Student: One residue at this site stands out to me, an aspartate on a helix of the target, because a nearby arginine on the binder could pair with it. The target is a DUF721 domain-containing protein from Candidatus Kuenenbacteria, and the binder is a nanobody.
Target sequence: MFFTPINSILNKKFRDSPLAERITASLVCEEFDKIMFAVFGEKIVHKAQAMYLNNSVLTIASLSPIISQEIKLHELELIDKVNRKFQGEIVKRLRLLI
Starting nanobody: QVQLQESGGGLVQAGGSLRLSCAASGSTFGINAMGWYRQAPGKEREQVAGIIGRRLTNYADSVKGRFTISRDNDTVYLQMNSLKPEDTAVYYCAAATKVGEDLSVPYDYWGQGTQVTVSS

Co-folded model of the target and the binder:
């Protein structure tokens, strides 16, 4: 099975649309939350959440300085895991709101 | 751009329950925090509960264990149990598109309020 050039162009144009960007950002936030749960366990669920993705910067809200420190210490691991799920460099850094 | 409509207020006896709802309409894609405030006669408006994103909640000490805030898409709820006469107030829904770096929430959008009256 292979991809024609015109199908590839159409798929790229959809992925670049403003609607597709919002959908992708929402999916990245949801997947990042699952990754944080897998890495840190249940303690993270009510203490931190991925909020939005802008310009490859994923913003995380955290109610706990201890949790924020844990996220920061694992930043490269968390970014690597989410980028593998999306097969690209969709997140380049994290921004923490404390 | 965002309109908020509260519902579910009313008269209830002490010890009873009410569930407040607030539906957001308009340009709702950017709402990153919602909350409930209340104002009793002669008092300043105070935050009762807030929710950042979908599940990061906070509560005033006076309602912890009795009230629960939750959010489903563009609708926020306040489940109010074990109501006391001191809970009598106008309850306001609020929404914000931004959350500050210190997690402060500058609420930009407000509902018109719904009266909750708790009788003895």
């Amino acid at each position: 099975m292979f991809f024609t050039p015109i199908n590839s162009i159409l798929n790229k144009k959809f992925r670049d649309s403003p609607l597709a960007e919002r959908i992708t950002a929402s999916l990245v936030c949801e997947e990042f939350d699952k990754i944080m749960f897998a890495v840190f366990g249940e303690k993270i669920v009510h203490k931190a959440q991925a909020m939005y993705l802008n310009n490859s910067v994923l913003t995380i809200a955290s109610l706990s300085p201890i949790i924020s420190q844990e996220i920061k210490l694992h930043e490269l691991e968390l970014i690597d895991k989410v980028n593998r799920k999306f097969q690209g460099e969709i997140v380049k850094r994290l921004r923490l709101l404390i | 751009q965002v309109q908020l409509q509260e519902s579910g207020g009313g008269l209830v006896q002490a010890g009873g329950s009410l569930r407040l709802s607030c539906a957001a309409s308009g340009s709702t894609f950017g709402i990153n925090a919602m909350g409930w405030y209340r104002q009793a006669p002669g008092k300043e408006r105070e935050q009762v509960a807030g929710i950042i994103g979908r599940r990061l909640t906070n509560y005033a000490d006076s309602v912890k264990g009795r009230f629960t805030i939750s959010r489903d898409n563009d609708t926020v709820y306040l489940q109010m149990n074990s109501l006391k006469p001191e809970d009598t107030a106008v309850y306001y829904c609020a929404a914000a598109t931004k959350v500050g770096e210190d997690l402060s929430v500058p609420y930009d959008y407000w509902g018109q309020g719904t009266q909750v009256t708790v009788s003895s």
What holds the two together at the start?

Tutor: Your aspartate is the target's Asp33, and the binder's Arg55, in CDR2, forms a salt bridge with it. Next to it, the binder's Leu56 packs into a largely nonpolar patch that includes the target's Ala48, Ala61 and Leu63. From CDR3, Leu103 packs on the target's Leu97 and Ile98, while Glu101 pairs with the target's Arg95. Asn32 in CDR1 and Ile52 in CDR2 rest on the target's Met51. Residues are counted straight along each chain, not by an antibody scheme. The structures are computed, and so is every verdict on binding, which reflects how a structure prediction model scored the interface; nothing here is measured.

Student: Round 1 is R54S, in CDR2. Arg54's backbone hydrogen-bonds to the target's Gln49. Does a small serine do better or worse?

Tutor: R54S is predicted to bind better, so it joins the baseline. The backbone hydrogen bond stays, and the serine side chain adds its own to Gln49. Arg55 also gains packing on the target's Val45. A short polar side chain probably suits polar Gln49 better than a long charged one.

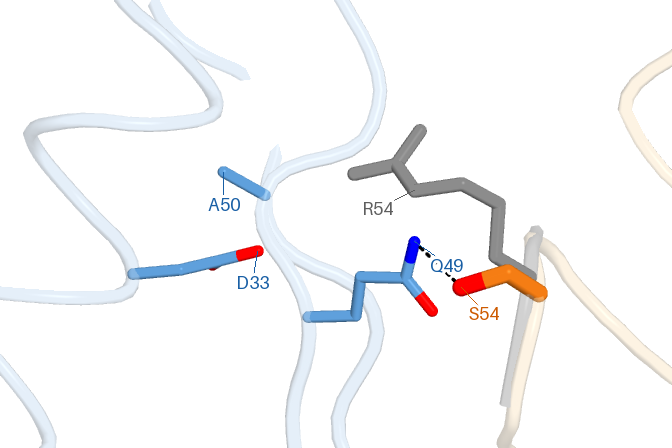
Close-up of R54S with the target's Asp33, Gln49 and Ala50; the old side chain is gray, the new one orange and the target's residues blue. Throughout, dashed lines are the polar contacts of just the one model drawn; the text counts only contacts that most of the models share.

Student: Round 2 is I52S/E101I. One mutation makes a CDR2 residue polar, and the other makes a CDR3 residue greasy.

Tutor: The pair scores far below the baseline, which stays as it is. Ile52 was packing on Met51, and Glu101 had its salt bridge with Arg95 plus a backbone-to-backbone hydrogen bond with Ile98. The model can't place the variant with confidence, so it offers no new contacts to read. Serine gives up nonpolar surface and isoleucine gives up the negative charge; either loss could matter, and the pair doesn't separate them.

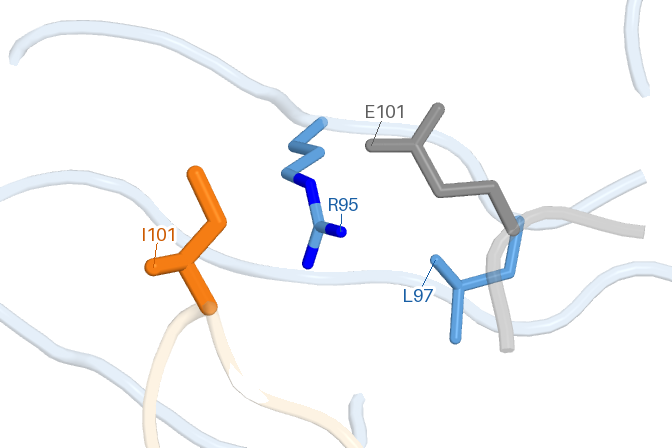
Close-up of E101I, laid onto the earlier design's pose, with the target's Arg95 and Leu97.

Student: Round 3 is G53K alone. Gly53 sits in CDR2 and only grazes the target's Gln49 and Met51. Does a long, charged side chain find something to hold?

Tutor: It is predicted to bind far worse, and the baseline keeps Gly53. The docked arrangement becomes uncertain, so what Lys53 would touch is unknown. Going from no side chain to a long one is a big change, perhaps too big for this particular baseline.

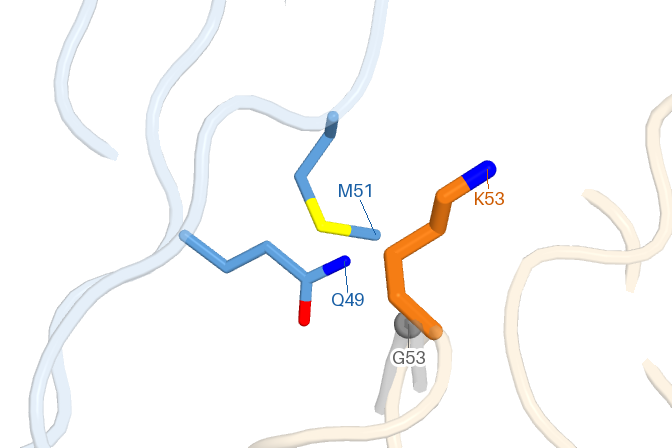
Close-up of G53K, laid onto the earlier design's pose, with the target's Gln49 and Met51.

Student: Round 4 is N32L/I52L. Asn32 packs on the target's Met51 and Tyr52, and Ile52 on Met51. Both become leucine.

Tutor: This one lands far below the baseline and is not kept. Again the model settles on no reliable pose. Leucine and isoleucine are about equally greasy, so if position 52 contributes to the drop, shape is the likelier reason. Asn32 also loses its polar group, and the two effects can't be told apart.

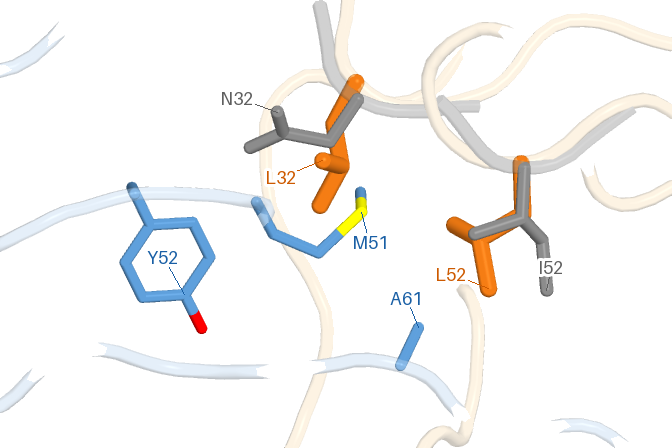
Close-up of N32L and I52L, laid onto the earlier design's pose, with the target's Met51, Tyr52 and Ala61.

Student: Round 5 is G53N/R55K. Lysine keeps the positive charge that faces Asp33. Is charge enough?

Tutor: Not in this pair, which scores far below the baseline and is dropped. Arg55 did more than pair with Asp33: its side chain also hydrogen-bonded to the backbone of the target's Val45 and Ala48. Lysine has fewer groups for hydrogen bonding, so it probably can't do all of that at once. G53N came along too, so the blame may be shared.

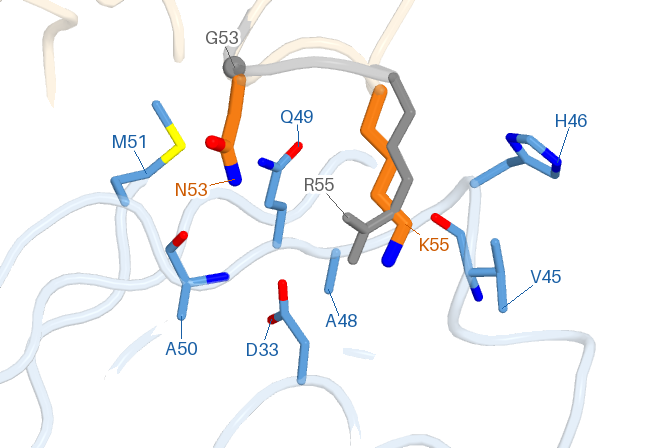
Close-up of G53N and R55K, laid onto the earlier design's pose, with the target's Asp33, Val45, His46, Ala48, Gln49, Ala50 and Met51.

Student: Round 6 is S54Y/L103N. The new Ser54 turns into a bulky tyrosine, and Leu103, which packs on the target's Leu63, Leu97 and Ile98, turns into asparagine.

Tutor: Predicted binding is far worse, and neither mutation is carried forward. The interface can't be modelled with confidence. A polar asparagine is a poor match for three nonpolar neighbors, and tyrosine may crowd the spot where serine meets Gln49. Which matters more is open.

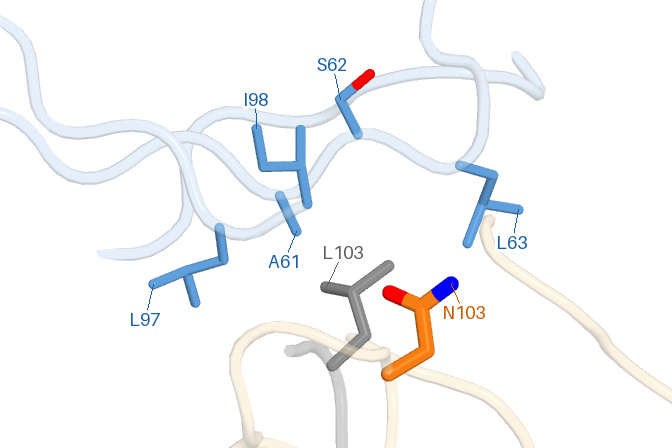
Close-up of L103N, laid onto the earlier design's pose, with the target's Ala61, Ser62, Leu63, Leu97 and Ile98.

Student: Round 7 is N58R/G100K, which adds two positive charges. Asn58, late in CDR2, has no steady contact, and Gly100 in CDR3 only brushes the target's Leu97.

Tutor: The pair scores above the baseline, and both mutations are kept. The contacts hardly explain it: Arg58 just grazes the target's Leu63, and Lys100 touches Leu97 as lightly as glycine did. The gain belongs to the pair, with its cause unknown.

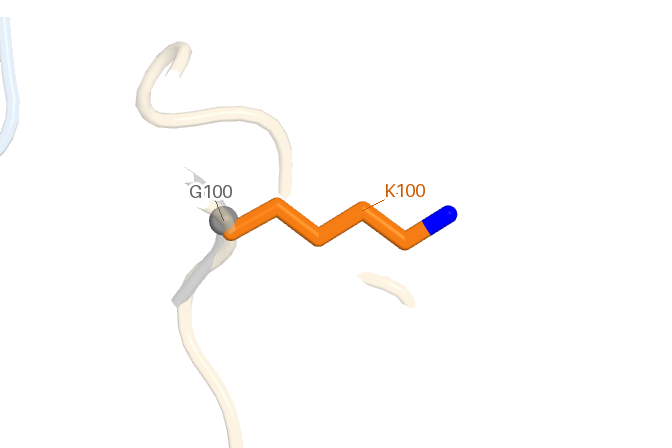
Close-up of G100K, with no target residue near enough to be drawn.

Student: Round 8 is L56G/L103Q. Leu56 packs on six target residues, from His46 to Gln49 plus Ala61 and Leu63. What if it loses its side chain while Leu103 becomes polar?

Tutor: The result is far worse predicted binding, and the baseline holds. No dependable pose remains. Glycine leaves nothing to fill that patch, and glutamine puts a polar group among nonpolar residues, so both changes plausibly hurt.

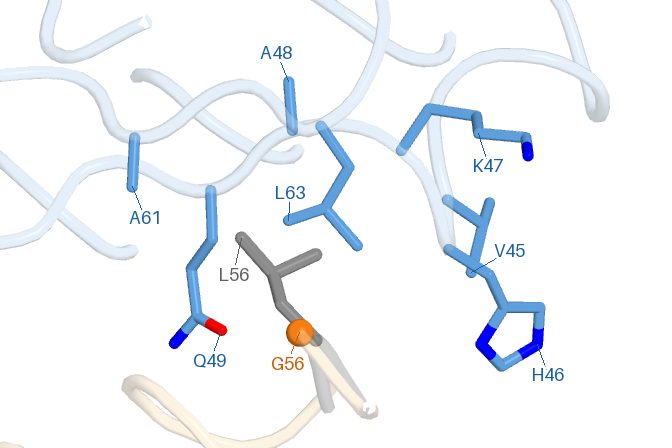
Close-up of L56G, laid onto the earlier design's pose, with the target's Val45, His46, Lys47, Ala48, Gln49, Ala61 and Leu63.

Student: Round 9 is R55K/L56I. Both swaps look conservative: the charge stays, and so does the greasiness.

Tutor: Even so, it scores far below the baseline and is set aside. The model loses its confident placement here too. Lysine probably can't replace arginine's several hydrogen bonds, and isoleucine branches closer to the backbone than leucine, which may fit the patch less well. The round doesn't say which swap costs more.

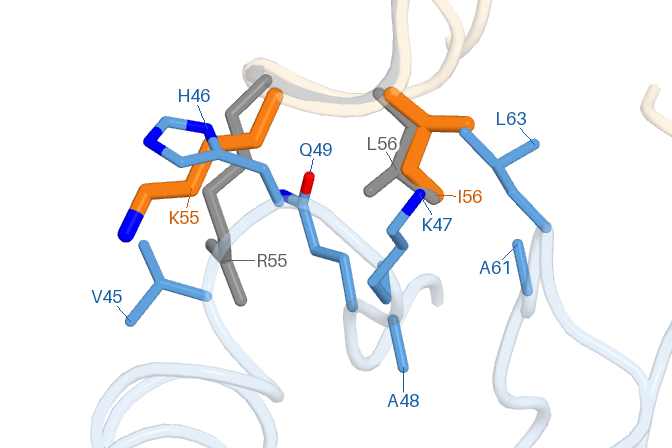
Close-up of R55K and L56I, laid onto the earlier design's pose, with the target's Val45, His46, Lys47, Ala48, Gln49, Ala61 and Leu63.

Student: Round 10 is F29Y/G53K. So G53K returns, now on a baseline with Arg58 and Lys100, and with a CDR1 mutation beside it. Phe29 packs on the target's Arg22.

Tutor: This time the variant is predicted to bind better, and both mutations join the baseline. Lys53 packs on Gln49 and Met51, and its side chain hydrogen-bonds to Met51's backbone. Tyr29 still packs on Arg22. Val99 in CDR3 picks up packing on Met51, while Arg55 loses its packing on Val45. Lys53 gains the most contacts, but G53K failed alone in round 3, so its value seems to depend on its surroundings. Whether F29Y or the round 7 mutations make the difference isn't shown.

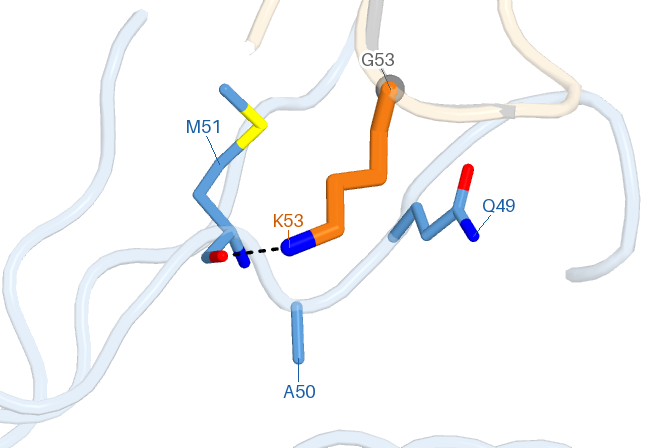
Close-up of G53K with the target's Gln49, Ala50 and Met51.

Student: Round 11 is R58E/E101D. One mutation reverses a charge, and the other shortens an acid.

Tutor: It scores far below the baseline, which is unchanged. The contacts don't account for so large a drop. Arg58 only grazed Leu63, and in the current baseline Glu101 shows just its backbone-to-backbone hydrogen bond with Ile98, no longer the salt bridge with Arg95. The variant has no trustworthy pose to add detail.

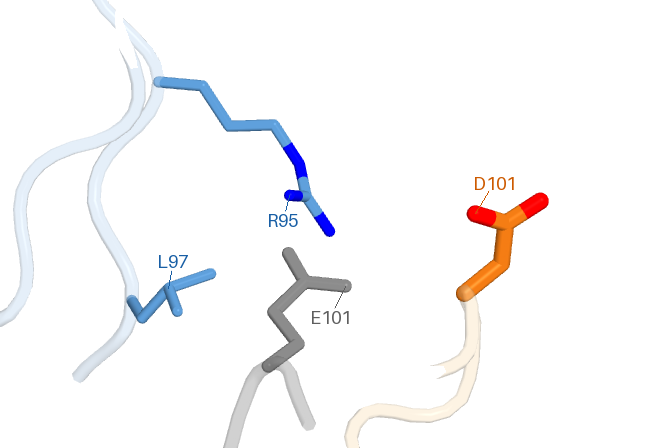
Close-up of E101D, laid onto the earlier design's pose, with the target's Arg95 and Leu97.

Student: Round 12 is I52M/L103I. Everything stays nonpolar, at Met51 on one side and at Leu63, Leu97 and Ile98 on the other.

Tutor: Predicted binding is far worse, so Ile52 and Leu103 remain. The model finds no clear docking for the variant. Since greasiness is preserved, the shape of the side chains is the likelier problem, at one position or both.

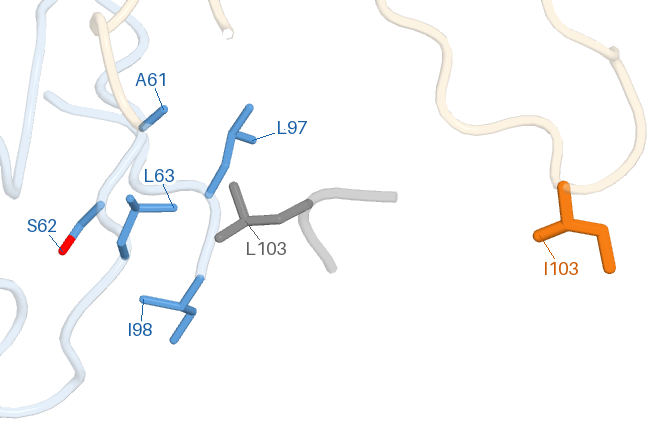
Close-up of L103I, laid onto the earlier design's pose, with the target's Ala61, Ser62, Leu63, Leu97 and Ile98.

Student: Round 13 is L56I/D102S. Asp102, in CDR3, barely meets the target's Ile98.

Tutor: The pair falls far below the baseline and is rejected, though here the contacts can be read. Ile56 keeps Ala48, Gln49, Ala61 and Leu63 but loses His46 and Lys47. Ser102 gains hydrogen bonds to Ile98's backbone, while Glu101 loses its own and Leu103 stops packing on Ile98. The new bonds seem not to repay those losses, but the two mutations remain entangled.

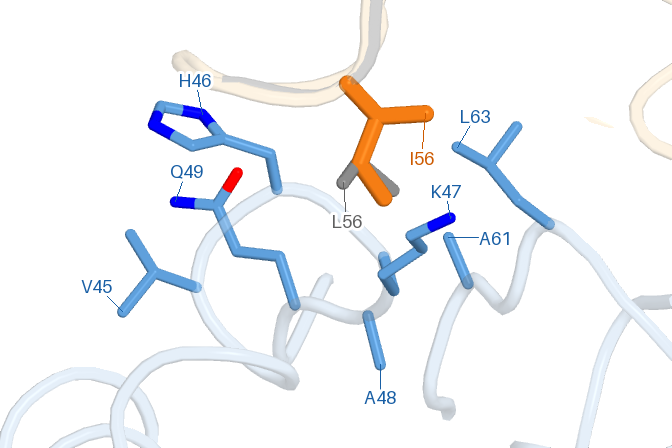
Close-up of L56I with the target's Val45, His46, Lys47, Ala48, Gln49, Ala61 and Leu63.

Student: Round 14 is K53E/L56I. Lys53 now holds Gln49 and Met51. Could an acid do the same?

Tutor: The prediction is far worse binding, and Lys53 stays. No confident interface forms. Glutamate can't donate a hydrogen bond to Met51's backbone as lysine can, which may be part of the cost. L56I is present as well, so the share of each is unknown.

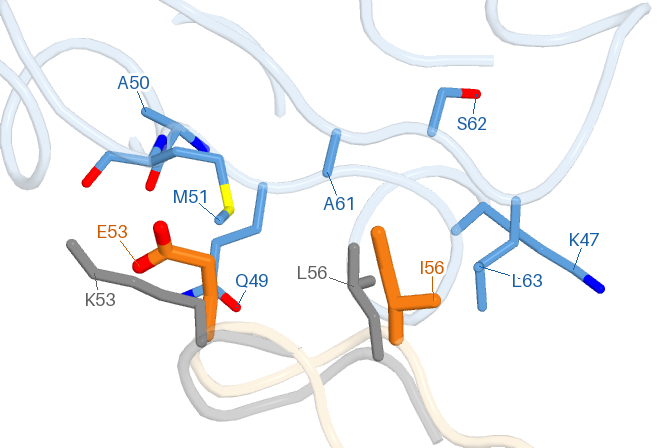
Close-up of K53E and L56I, laid onto the earlier design's pose, with the target's Lys47, Gln49, Ala50, Met51, Ala61, Ser62 and Leu63.

Student: Round 15 is N32Q/I52M. Glutamine keeps asparagine's amide but is longer, and methionine is longer and more flexible than isoleucine.

Tutor: It too scores far below the baseline, and nothing is carried over. The pose is again unreliable. With chemical character largely kept at both positions, size and shape are the likelier trouble around Met51 and Tyr52.

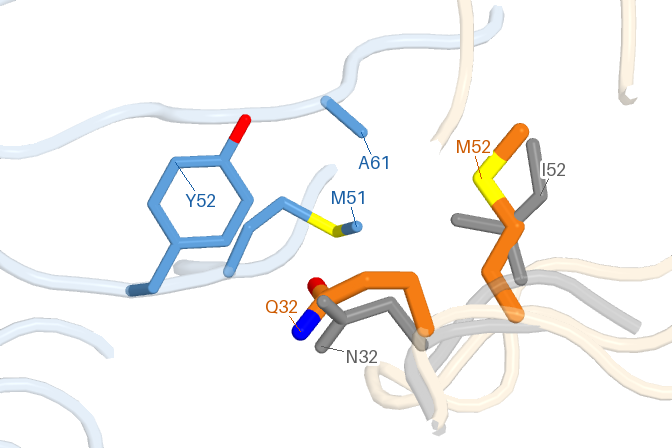
Close-up of N32Q and I52M, laid onto the earlier design's pose, with the target's Met51, Tyr52 and Ala61.

Student: Round 16 is S54W/E101S. Both residues use their backbones to hydrogen-bond, Ser54 to Gln49 and Glu101 to Ile98.

Tutor: It is predicted to bind far worse, so the baseline stands. Both backbone hydrogen bonds survive. Trp54 packs on Gln49 but loses serine's side-chain hydrogen bond. That loss looks small beside the drop, so the contacts explain it only in part.

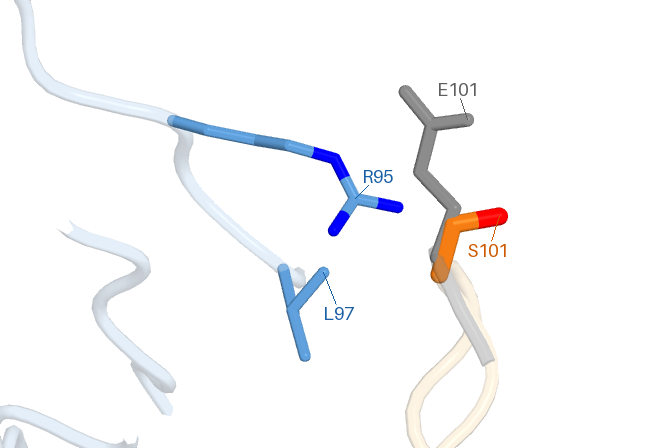
Close-up of E101S with the target's Arg95 and Leu97.

Student: Where does that leave the best design?

Tutor: It is the baseline from round 10, with F29Y, G53K, R54S, N58R and G100K, and it scores far above the start.
Best design: QVQLQESGGGLVQAGGSLRLSCAASGSTYGINAMGWYRQAPGKEREQVAGIIKSRLTRYADSVKGRFTISRDNDTVYLQMNSLKPEDTAVYYCAAATKVKEDLSVPYDYWGQGTQVTVSS

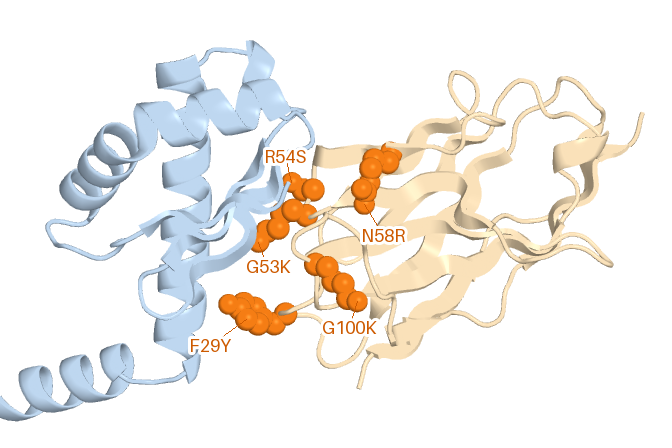
The whole final complex, target pale blue and binder pale orange, with the side chains that differ from the start as orange spheres.

Student: So what does this target want from a binder?

Tutor: The predictions favor a CDR2 that does most of the work. At 55, they favor arginine, facing Asp33 and nearby backbone; lysine failed twice, each time with a partner mutation. At 56, they favor leucine in the patch from His46 to Leu63, since glycine and isoleucine appeared only in losing pairs. At 54, small, polar serine beats arginine, the cleanest lesson here, while tyrosine and tryptophan lost in company. Lysine at 53 looks useful against Gln49 and Met51, but only in the right surroundings.

Student: And outside that stretch?

Tutor: Keep isoleucine at 52 and asparagine at 32 against Met51; every replacement tried there lost, though always in pairs. In CDR3, keep leucine at 103 for Leu63, Leu97 and Ile98, avoiding polar or reshaped substitutes, and glutamate at 101, whose lasting contact is through its backbone. Those too were tested only in pairs. Arg58 and Lys100 helped together for reasons the contacts don't show. Above all, be wary of swaps that look conservative: keeping charge or greasiness was often not enough.